Single-residue replacements in an antibody Fv against a RidA family protein

The target is a RidA family protein from Gammaproteobacteria.

Target sequence: MQKDIISTDKAPQAIGTYSQAISVMGGTTVYLSGQIPLIPETMEMVEGDISTQIHQVFKNLTAVCEAADGDLNNIVKLNIFLTDLGHFPIVNTIMAQYFAQPYPARAAVGVKELPKAAQVEMDAVFVK

Starting Fv, numbered sequentially along each chain: VH: QVQLQQSGAELSKPGASVKMSCKASGYDFSYLPTHWIKQRPGQGLEWIGYIQPRSGRTEYNQNFKDKATLTADKSSSTAYMELSSLTSEDSAVYYCARLYDLPPYWGQGTTLTVSS VL: DIQLTQSPSSLAVSAGDNVTMSCKSSQSFSGGYDEMNVMAWYQQKPGQSPKLLIYWVSIRESGVPDRFTGSGSGTDFTLTISRVQVEDLAIYYCHQYLGRWTFGGGTKLEIK

This is the structural model for those sequences.
Amino acid sequence: MQKDIISTDKAPQAIGTYSQAISVMGGTTVYLSGQIPLIPETMEMVEGDISTQIHQVFKNLTAVCEAADGDLNNIVKLNIFLTDLGHFPIVNTIMAQYFAQPYPARAAVGVKELPKAAQVEMDAVFVK
Amino acid sequence: QVQLQQSGAELSKPGASVKMSCKASGYDFSYLPTHWIKQRPGQGLEWIGYIQPRSGRTEYNQNFKDKATLTADKSSSTAYMELSSLTSEDSAVYYCARLYDLPPYWGQGTTLTVSS
Amino acid sequence: DIQLTQSPSSLAVSAGDNVTMSCKSSQSFSGGYDEMNVMAWYQQKPGQSPKLLIYWVSIRESGVPDRFTGSGSGTDFTLTISRVQVEDLAIYYCHQYLGRWTFGGGTKLEIK
């Protein structure tokens, strides 16, 4: 498996916890279903502010990555869905705690609603 | 509540090694990096590196990659830093810190004195 | 890595003065579709550990007097202290905390 960062000064710089693009050759591609802030043991939404909920999503993604014999840094594309894009800076700060450089390619969008009235959901593409 | 409790002061001789600890409580230690910072007397703050306990991933400031070794024990929620081949330049206060929620939180510091 | 340059390295003022100190980063925290303002300011009094004053550029930590104000964006960040008091005598550090951490060299504030 070969993973390379693609960057160019002819597009806006990637400031924050993402890369302009990532190329991957070979390896096993794993598509991660969306995670909302459910506690795995109870299947209930974690109680707390948006930061607590974002942490729970990353912990859930970590567990799935580990089941695929990797970790969060094997994620090459992360999609972030928020019911309030005002929370995006919080996602960036928390993401920097869970990921090391190079960061994944990424998109974030505002949505009308998420399953179980969640405020945040993320899905991903993982390669090992 | 979040707490980072660091081990006590150390007195060491040149050429020796020392291992200091940072015990965490009140947050998900295994999922988040623990950072280490050095401050020599009368001098500024230097970032040493971090360890992510769950993955074992470490990142080091280039100036410390041959000096410091960061490890963690998830079962005890404790991060460790070992400093090798001690010199007088290593005499400093060493802090651990983490960033779970904003703002960053720091331990109380561990003073290391290296003297012959 | 991002480098942070603080200026001035020291200043001396009278109690009651307003002071301003600067932290300049080697890279912009604005670009693409993100703006990452992960900048903090610490106060360190003699013989004490650093104390967080400001995070997210401009948010005061709990218990910090409103005479401490952080501002800035991009590469240029400022800490302002209005009506300086004797207990404000300290060295002030800026801190970038995205991923790999970086500290400024400090600004020493003294009272004449």

All structures and binding outcomes described here are computed predictions, and none has been measured.

1. Predicted binding under heavy-chain R57K is preserved relative to the starting design, which serves as the reference. In CDR-H2, the arginine hydrogen-bonds to target N73 and rests against target A100. Lysine gives up the hydrogen bond but lies against both residues. A long, positively charged side chain of either kind appears adequate here, and the hydrogen bond seems to contribute little. R57 is retained.

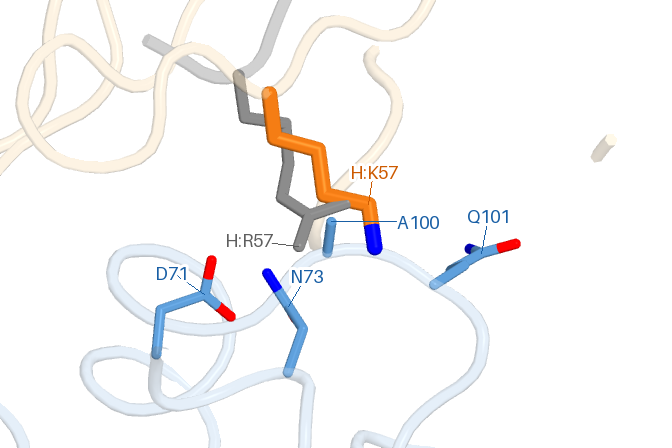
Heavy-chain R57K near target D71, N73, A100 and Q101, with the old side chain in gray, the new one in orange and target residues in blue. Each close-up shows one of several predicted models, with close polar atoms joined by dashes; a bond that most other predictions lack is treated as absent in the text.

2. For light-chain Y33K, the computed verdict is that binding is destabilized. The CDR-L1 tyrosine sits against the aromatic rings of target Y18 and F88, whereas lysine finds no lasting partner. Farther away, heavy-chain R57 leaves target A100, and the backbone of heavy-chain Y100 loses its hydrogen bond to target H55. The lost ring contacts need not be the cause: the replacement also brings a positive charge near target R106, which may be unfavorable. The reference is unchanged.

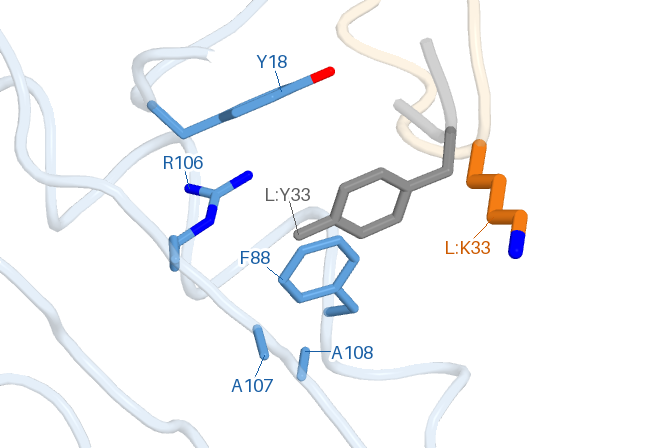
Light-chain Y33K, shown with target Y18, F88, R106, A107 and A108.

3. Against the reference, light-chain G32Y is predicted to leave binding essentially unchanged. This CDR-L1 glycine forms a backbone-to-backbone hydrogen bond with target Q13. Tyrosine instead leans on target P12, and the neighboring light-chain Y33 loses touch with target Y18. The loop apparently accommodates a bulky residue by exchanging one set of contacts for another, with no net benefit. The replacement is not carried forward.

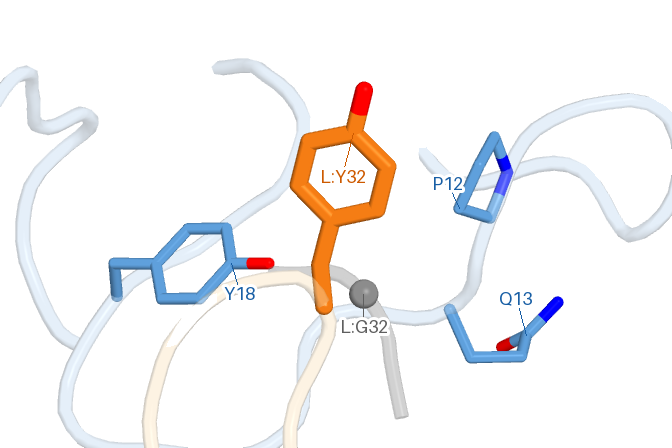
Light-chain G32Y beside target P12, Q13 and Y18.

4. The heavy-chain R54N mutant shows poorer predicted binding. The CDR-H2 arginine lies along target E66, a helix residue, and forms a salt bridge with it. Asparagine is shorter and uncharged, and only grazes target T62 and E66. The backbone hydrogen bond from heavy-chain Y100 to target H55 also disappears. The likeliest explanation is that pairing with this glutamate requires both reach and positive charge. R54 stays in the reference.

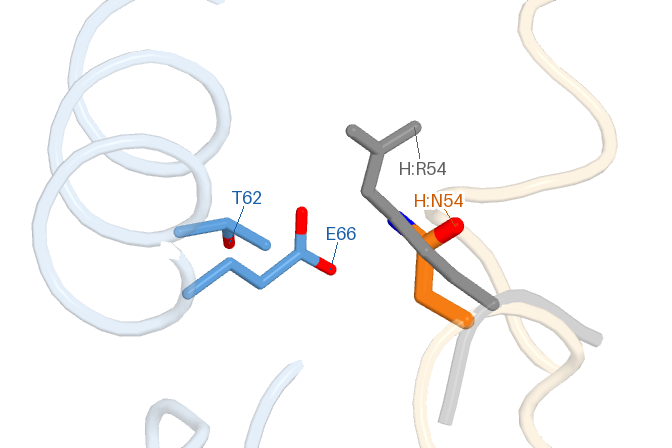
Heavy-chain R54N with target T62 and E66.

5. When heavy-chain Y31R is modeled, the complex is greatly destabilized. In the reference, this CDR-H1 tyrosine nestles against target K59, T62 and Y98. The mutant cannot be placed on the target with confidence, so its contacts are unknown. The site plausibly needs a broad aromatic surface to cover the lysine's aliphatic stem and meet the target tyrosine. Arginine lacks such a ring and would also bring like charge close to target K59. Y31 is retained.

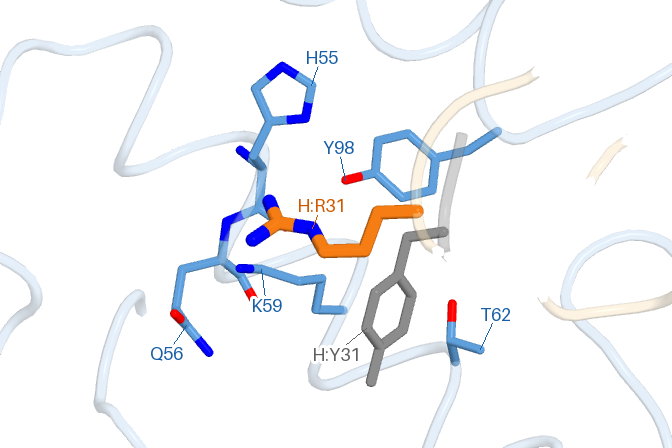
Heavy-chain Y31R laid onto the reference pose, with target H55, Q56, K59, T62 and Y98.

6. With light-chain D34E swapped in, the Fv is expected to bind much like the reference. The CDR-L1 aspartate touches target F88. Glutamate, longer by one methylene, keeps that contact, extends to target I15 and Y18, and forms a salt bridge with target R106. These additions do not account for the neutral result, although the cost of desolvating and ordering a flexible charged side chain could offset them. The reference keeps D34.

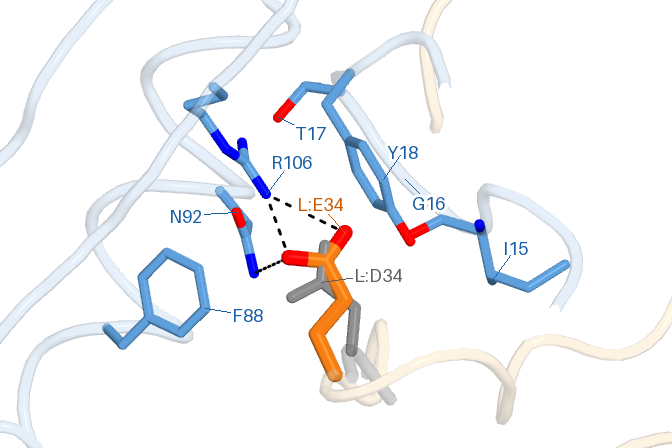
Light-chain D34E among target I15, G16, T17, Y18, F88, N92 and R106.

7. Predicted binding under heavy-chain R54S is severely impaired. Serine can reproduce neither the arginine's salt bridge to target E66 nor its contact along that side chain, and no reliable binding pose emerges. Two short, neutral residues have now fared poorly at this CDR-H2 position, the smaller one more so. Together they suggest that the charge pair with target E66 helps anchor the Fv. R54 is again retained.

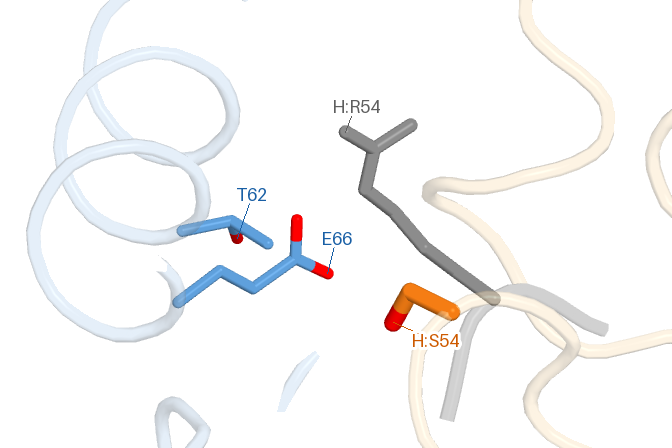
Heavy-chain R54S with target T62 and E66.

8. For heavy-chain Y100H, the computed verdict is neutral for binding. The CDR-H3 tyrosine rests against target H55, and its backbone hydrogen-bonds to target H55 and Q97. Histidine only brushes these two residues, and light-chain L98 loses contact with target A96. The thinner set of contacts does not explain why the prediction holds up, but the position evidently tolerates a smaller ring. The reference is unchanged.

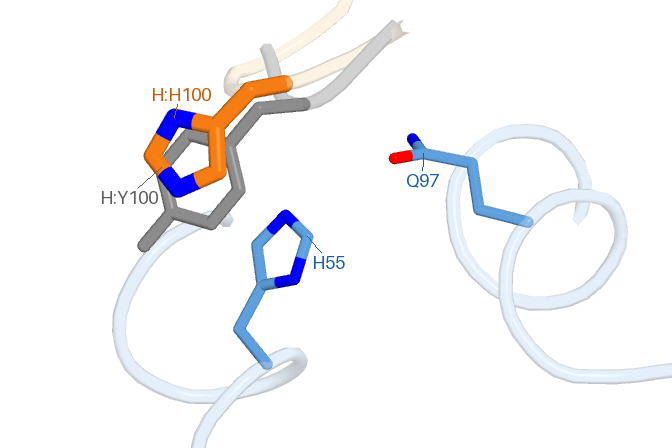
Heavy-chain Y100H next to target H55 and Q97.

9. Against the reference, heavy-chain P33N is predicted to make the Fv a better binder. The CDR-H1 proline simply abuts target Q97, near the end of a helix. Asparagine keeps that contact, hydrogen-bonds through its side chain to the backbone of target A96 and Q97, and adds a backbone-to-backbone bond with Q97. Carbonyl groups at a helix end often lack partners, and asparagine offers both a side-chain amide and the backbone NH that proline lacks, which probably explains the gain. Nearby, heavy-chain H35 now hydrogen-bonds to target Q97, heavy-chain Q52 bonds to the backbone of target Y98, and heavy-chain L99 reaches target T93. The contact between light-chain L98 and target A96 is lost. This mutant becomes the reference.

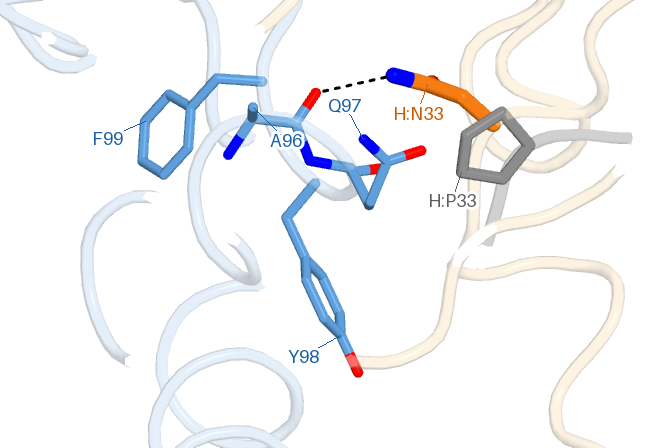
Heavy-chain P33N with target A96, Q97, Y98 and F99.

10. The light-chain Y33T mutant shows essentially unchanged predicted binding. Threonine gives up the tyrosine's contacts with target Y18 and F88 and forms no stable ones of its own. Those aromatic contacts therefore appear dispensable. Lysine lost them too, so its penalty more likely reflects charge or length, although it was assessed before heavy-chain N33 was present. The reference keeps light-chain Y33.

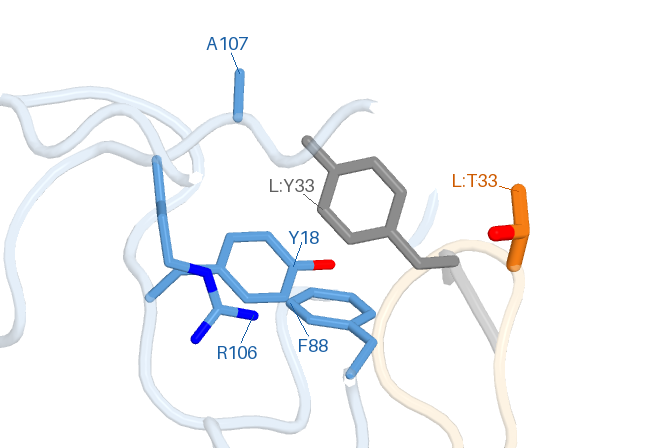
Light-chain Y33T, shown with target Y18, F88, R106 and A107.

11. When light-chain Y33H is modeled, the stability of the complex is largely unaffected. Histidine makes only glancing contact with target Y18 and no longer meets target F88. As with threonine, a mostly uncharged residue stands in for this CDR-L1 tyrosine at no evident cost, consistent with the lysine's charge having been the difficulty. The replacement is not adopted.

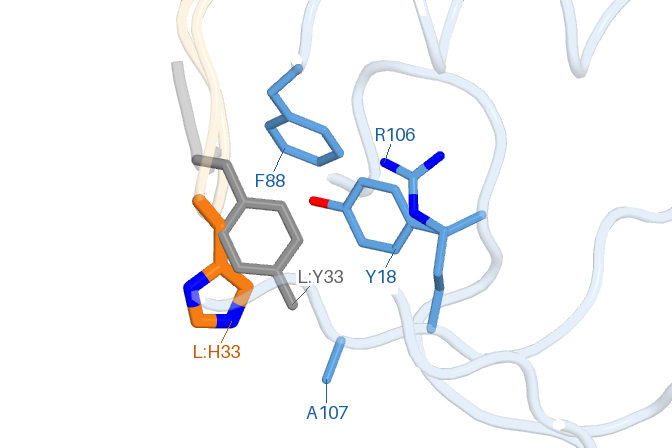
Light-chain Y33H, shown with target Y18, F88, R106 and A107.

12. With heavy-chain Y31W swapped in, the Fv is expected to bind about as well as the reference. Tryptophan covers the same target residues as tyrosine: K59, T62 and Y98. Its neighbors give some ground, as heavy-chain D28 no longer lies against target K59, heavy-chain L32 leaves target Y98, and heavy-chain N33 loses its bond to the backbone of target A96. Light-chain L98 regains target A96. Set beside the arginine result, this suggests that the site wants an aromatic ring but gains nothing from a larger one. Y31 is retained.

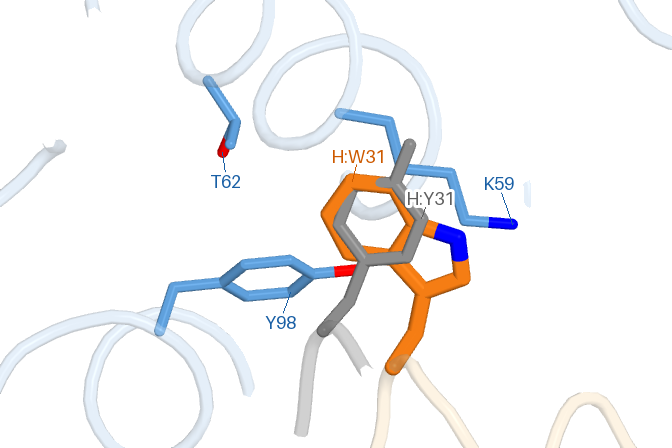
Heavy-chain Y31W against target K59, T62 and Y98.

13. Predicted binding under heavy-chain S55P is preserved. Serine and proline both touch target D71 from CDR-H2. Elsewhere, light-chain L98 recovers its contact with target A96, while heavy-chain H35 loses its hydrogen bond to target Q97. The serine hydroxyl seems unnecessary, and the loop appears to accept proline's restricted backbone at this position. The reference is unchanged.

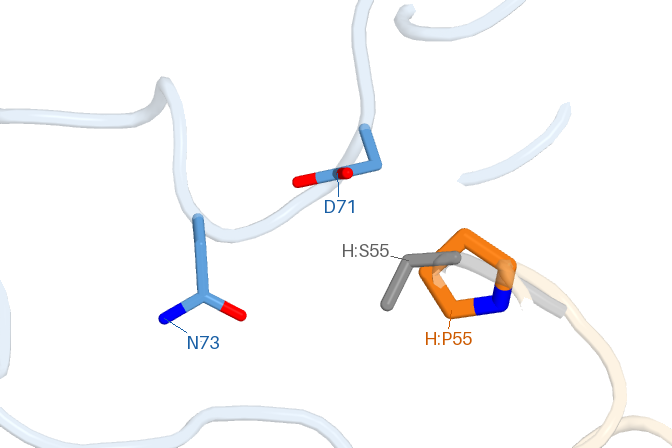
Heavy-chain S55P near target D71 and N73.

14. For heavy-chain L32P, the computed verdict is that binding is strongly destabilized. The CDR-H1 leucine fits against target H55 and Y98, whereas proline leaves both and makes only marginal contact with target Q97. Heavy-chain D28 also separates from target K59, breaking their salt bridge. Some changes look favorable: heavy-chain Y100 hydrogen-bonds to target K59, heavy-chain D101 bonds to target H55 and escapes the like charge of target D49, and light-chain Y97 meets target T93. They do not compensate. Proline probably both removes a useful hydrophobic contact and distorts the loop that carries heavy-chain D28, Y31 and N33. L32 is retained.

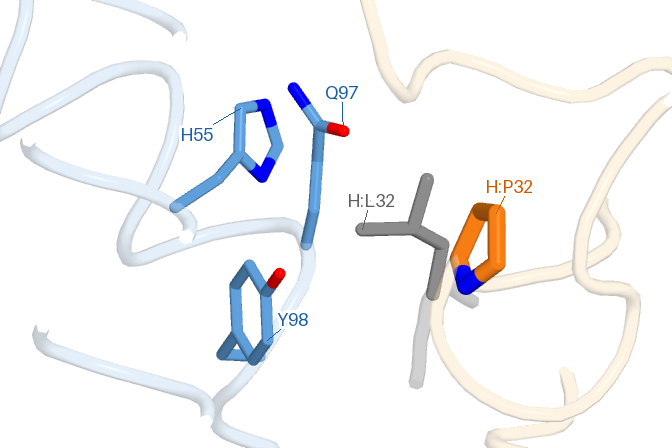
Heavy-chain L32P with target H55, Q97 and Y98.

15. Against the reference, heavy-chain N33D is predicted to make the Fv a far poorer binder. Aspartate has nearly the shape of asparagine, yet it loses the hydrogen bonds to the backbone of target A96 and Q97 and scarcely reaches Q97 at all. The supporting contacts go too: heavy-chain H35 with target Q97, heavy-chain Q52 with target Y98, and heavy-chain L99 with target T93. Only a hydrogen bond from heavy-chain D101 to target H55 is gained. A carboxylate cannot donate to backbone carbonyls and is likely repelled by them, which supports the view that asparagine succeeds as a neutral donor. N33 stays.

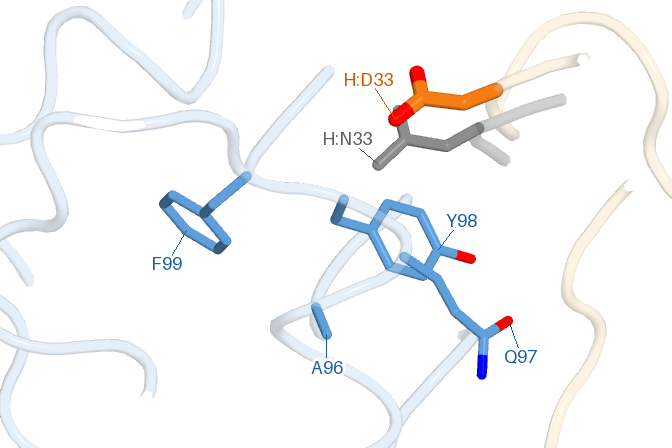
Heavy-chain N33D with target A96, Q97, Y98 and F99.

16. The heavy-chain L99V mutant shows much better predicted binding. The CDR-H3 leucine contacts target T93 and Q97. Valine keeps only Q97, while light-chain V38 takes up the contact with target T93 and light-chain L98 returns to target A96. The shorter side chain may let the light chain settle closer to this target helix. The contacts explain the size of the gain only in part, since light-chain L98 also returned under heavy-chain Y31W and S55P without benefit. This mutant becomes the reference.

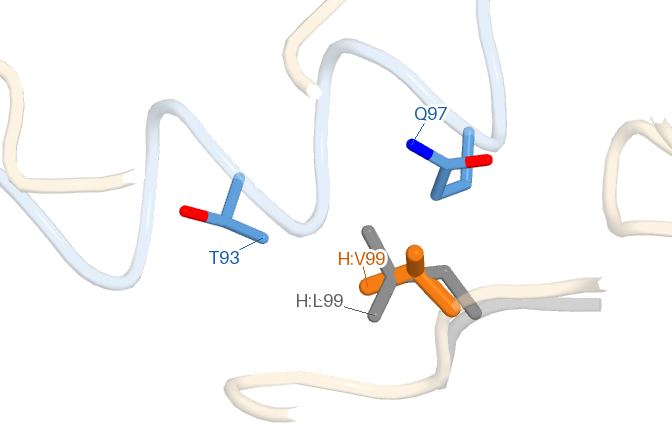
Heavy-chain L99V beside target T93 and Q97.

17. When light-chain G31K is modeled, the complex is destabilized. The CDR-L1 glycine lightly touches target I15, and lysine makes no persistent contact, although the backbone of light-chain Y33 gains a hydrogen bond to target Y18. These small changes do not explain the decline. The loop may depend on glycine's flexibility here, or may be poorly suited to added positive charge, as light-chain Y33K also suggested. G31 is retained.

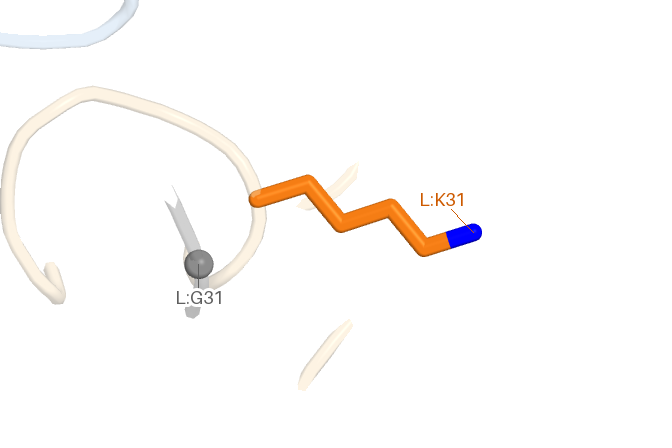
Light-chain G31K, with no target residue near enough to be drawn.

The best design overall is heavy-chain P33N+L99V, with the light chain unaltered. It is predicted to bind far better than the starting Fv, and its interface is modeled with confidence.

Final Fv: VH: QVQLQQSGAELSKPGASVKMSCKASGYDFSYLNTHWIKQRPGQGLEWIGYIQPRSGRTEYNQNFKDKATLTADKSSSTAYMELSSLTSEDSAVYYCARVYDLPPYWGQGTTLTVSS VL: DIQLTQSPSSLAVSAGDNVTMSCKSSQSFSGGYDEMNVMAWYQQKPGQSPKLLIYWVSIRESGVPDRFTGSGSGTDFTLTISRVQVEDLAIYYCHQYLGRWTFGGGTKLEIK

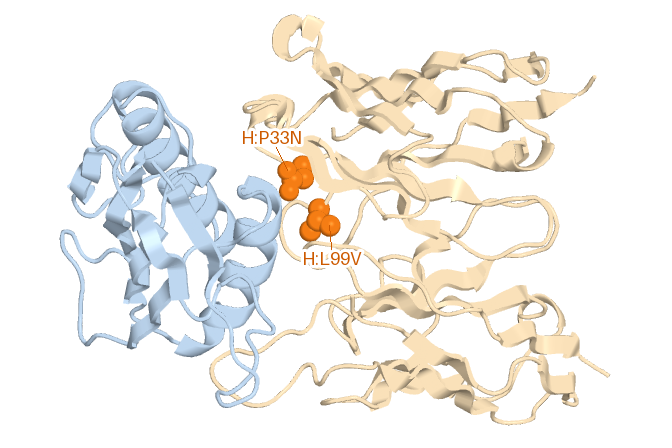
The complete final complex, with the target in pale blue, the Fv in pale orange and the side chains that differ from the start as orange spheres.

The predictions favor a binder centered on the target helix bearing T93, A96, Q97 and Y98. At heavy-chain position 33, they favor a neutral hydrogen-bond donor, asparagine, for the backbone at the end of that helix, supported by heavy-chain H35 and Q52. At heavy-chain position 99, they favor compact valine over leucine beside target Q97. On the adjacent surface, they favor an aromatic ring at heavy-chain 31 against target K59, T62 and Y98, leucine at heavy-chain 32 against target H55 and Y98, and arginine at heavy-chain 54 paired with target E66.

Heavy-chain positions 55, 57 and 100 and light-chain positions 32, 33 and 34 accept at least one alternative without predicted gain, even where contacts are added. The predictions disfavor arginine at heavy-chain 31, proline at heavy-chain 32, aspartate at heavy-chain 33, short neutral residues at heavy-chain 54, and lysine at light-chain 31 or 33.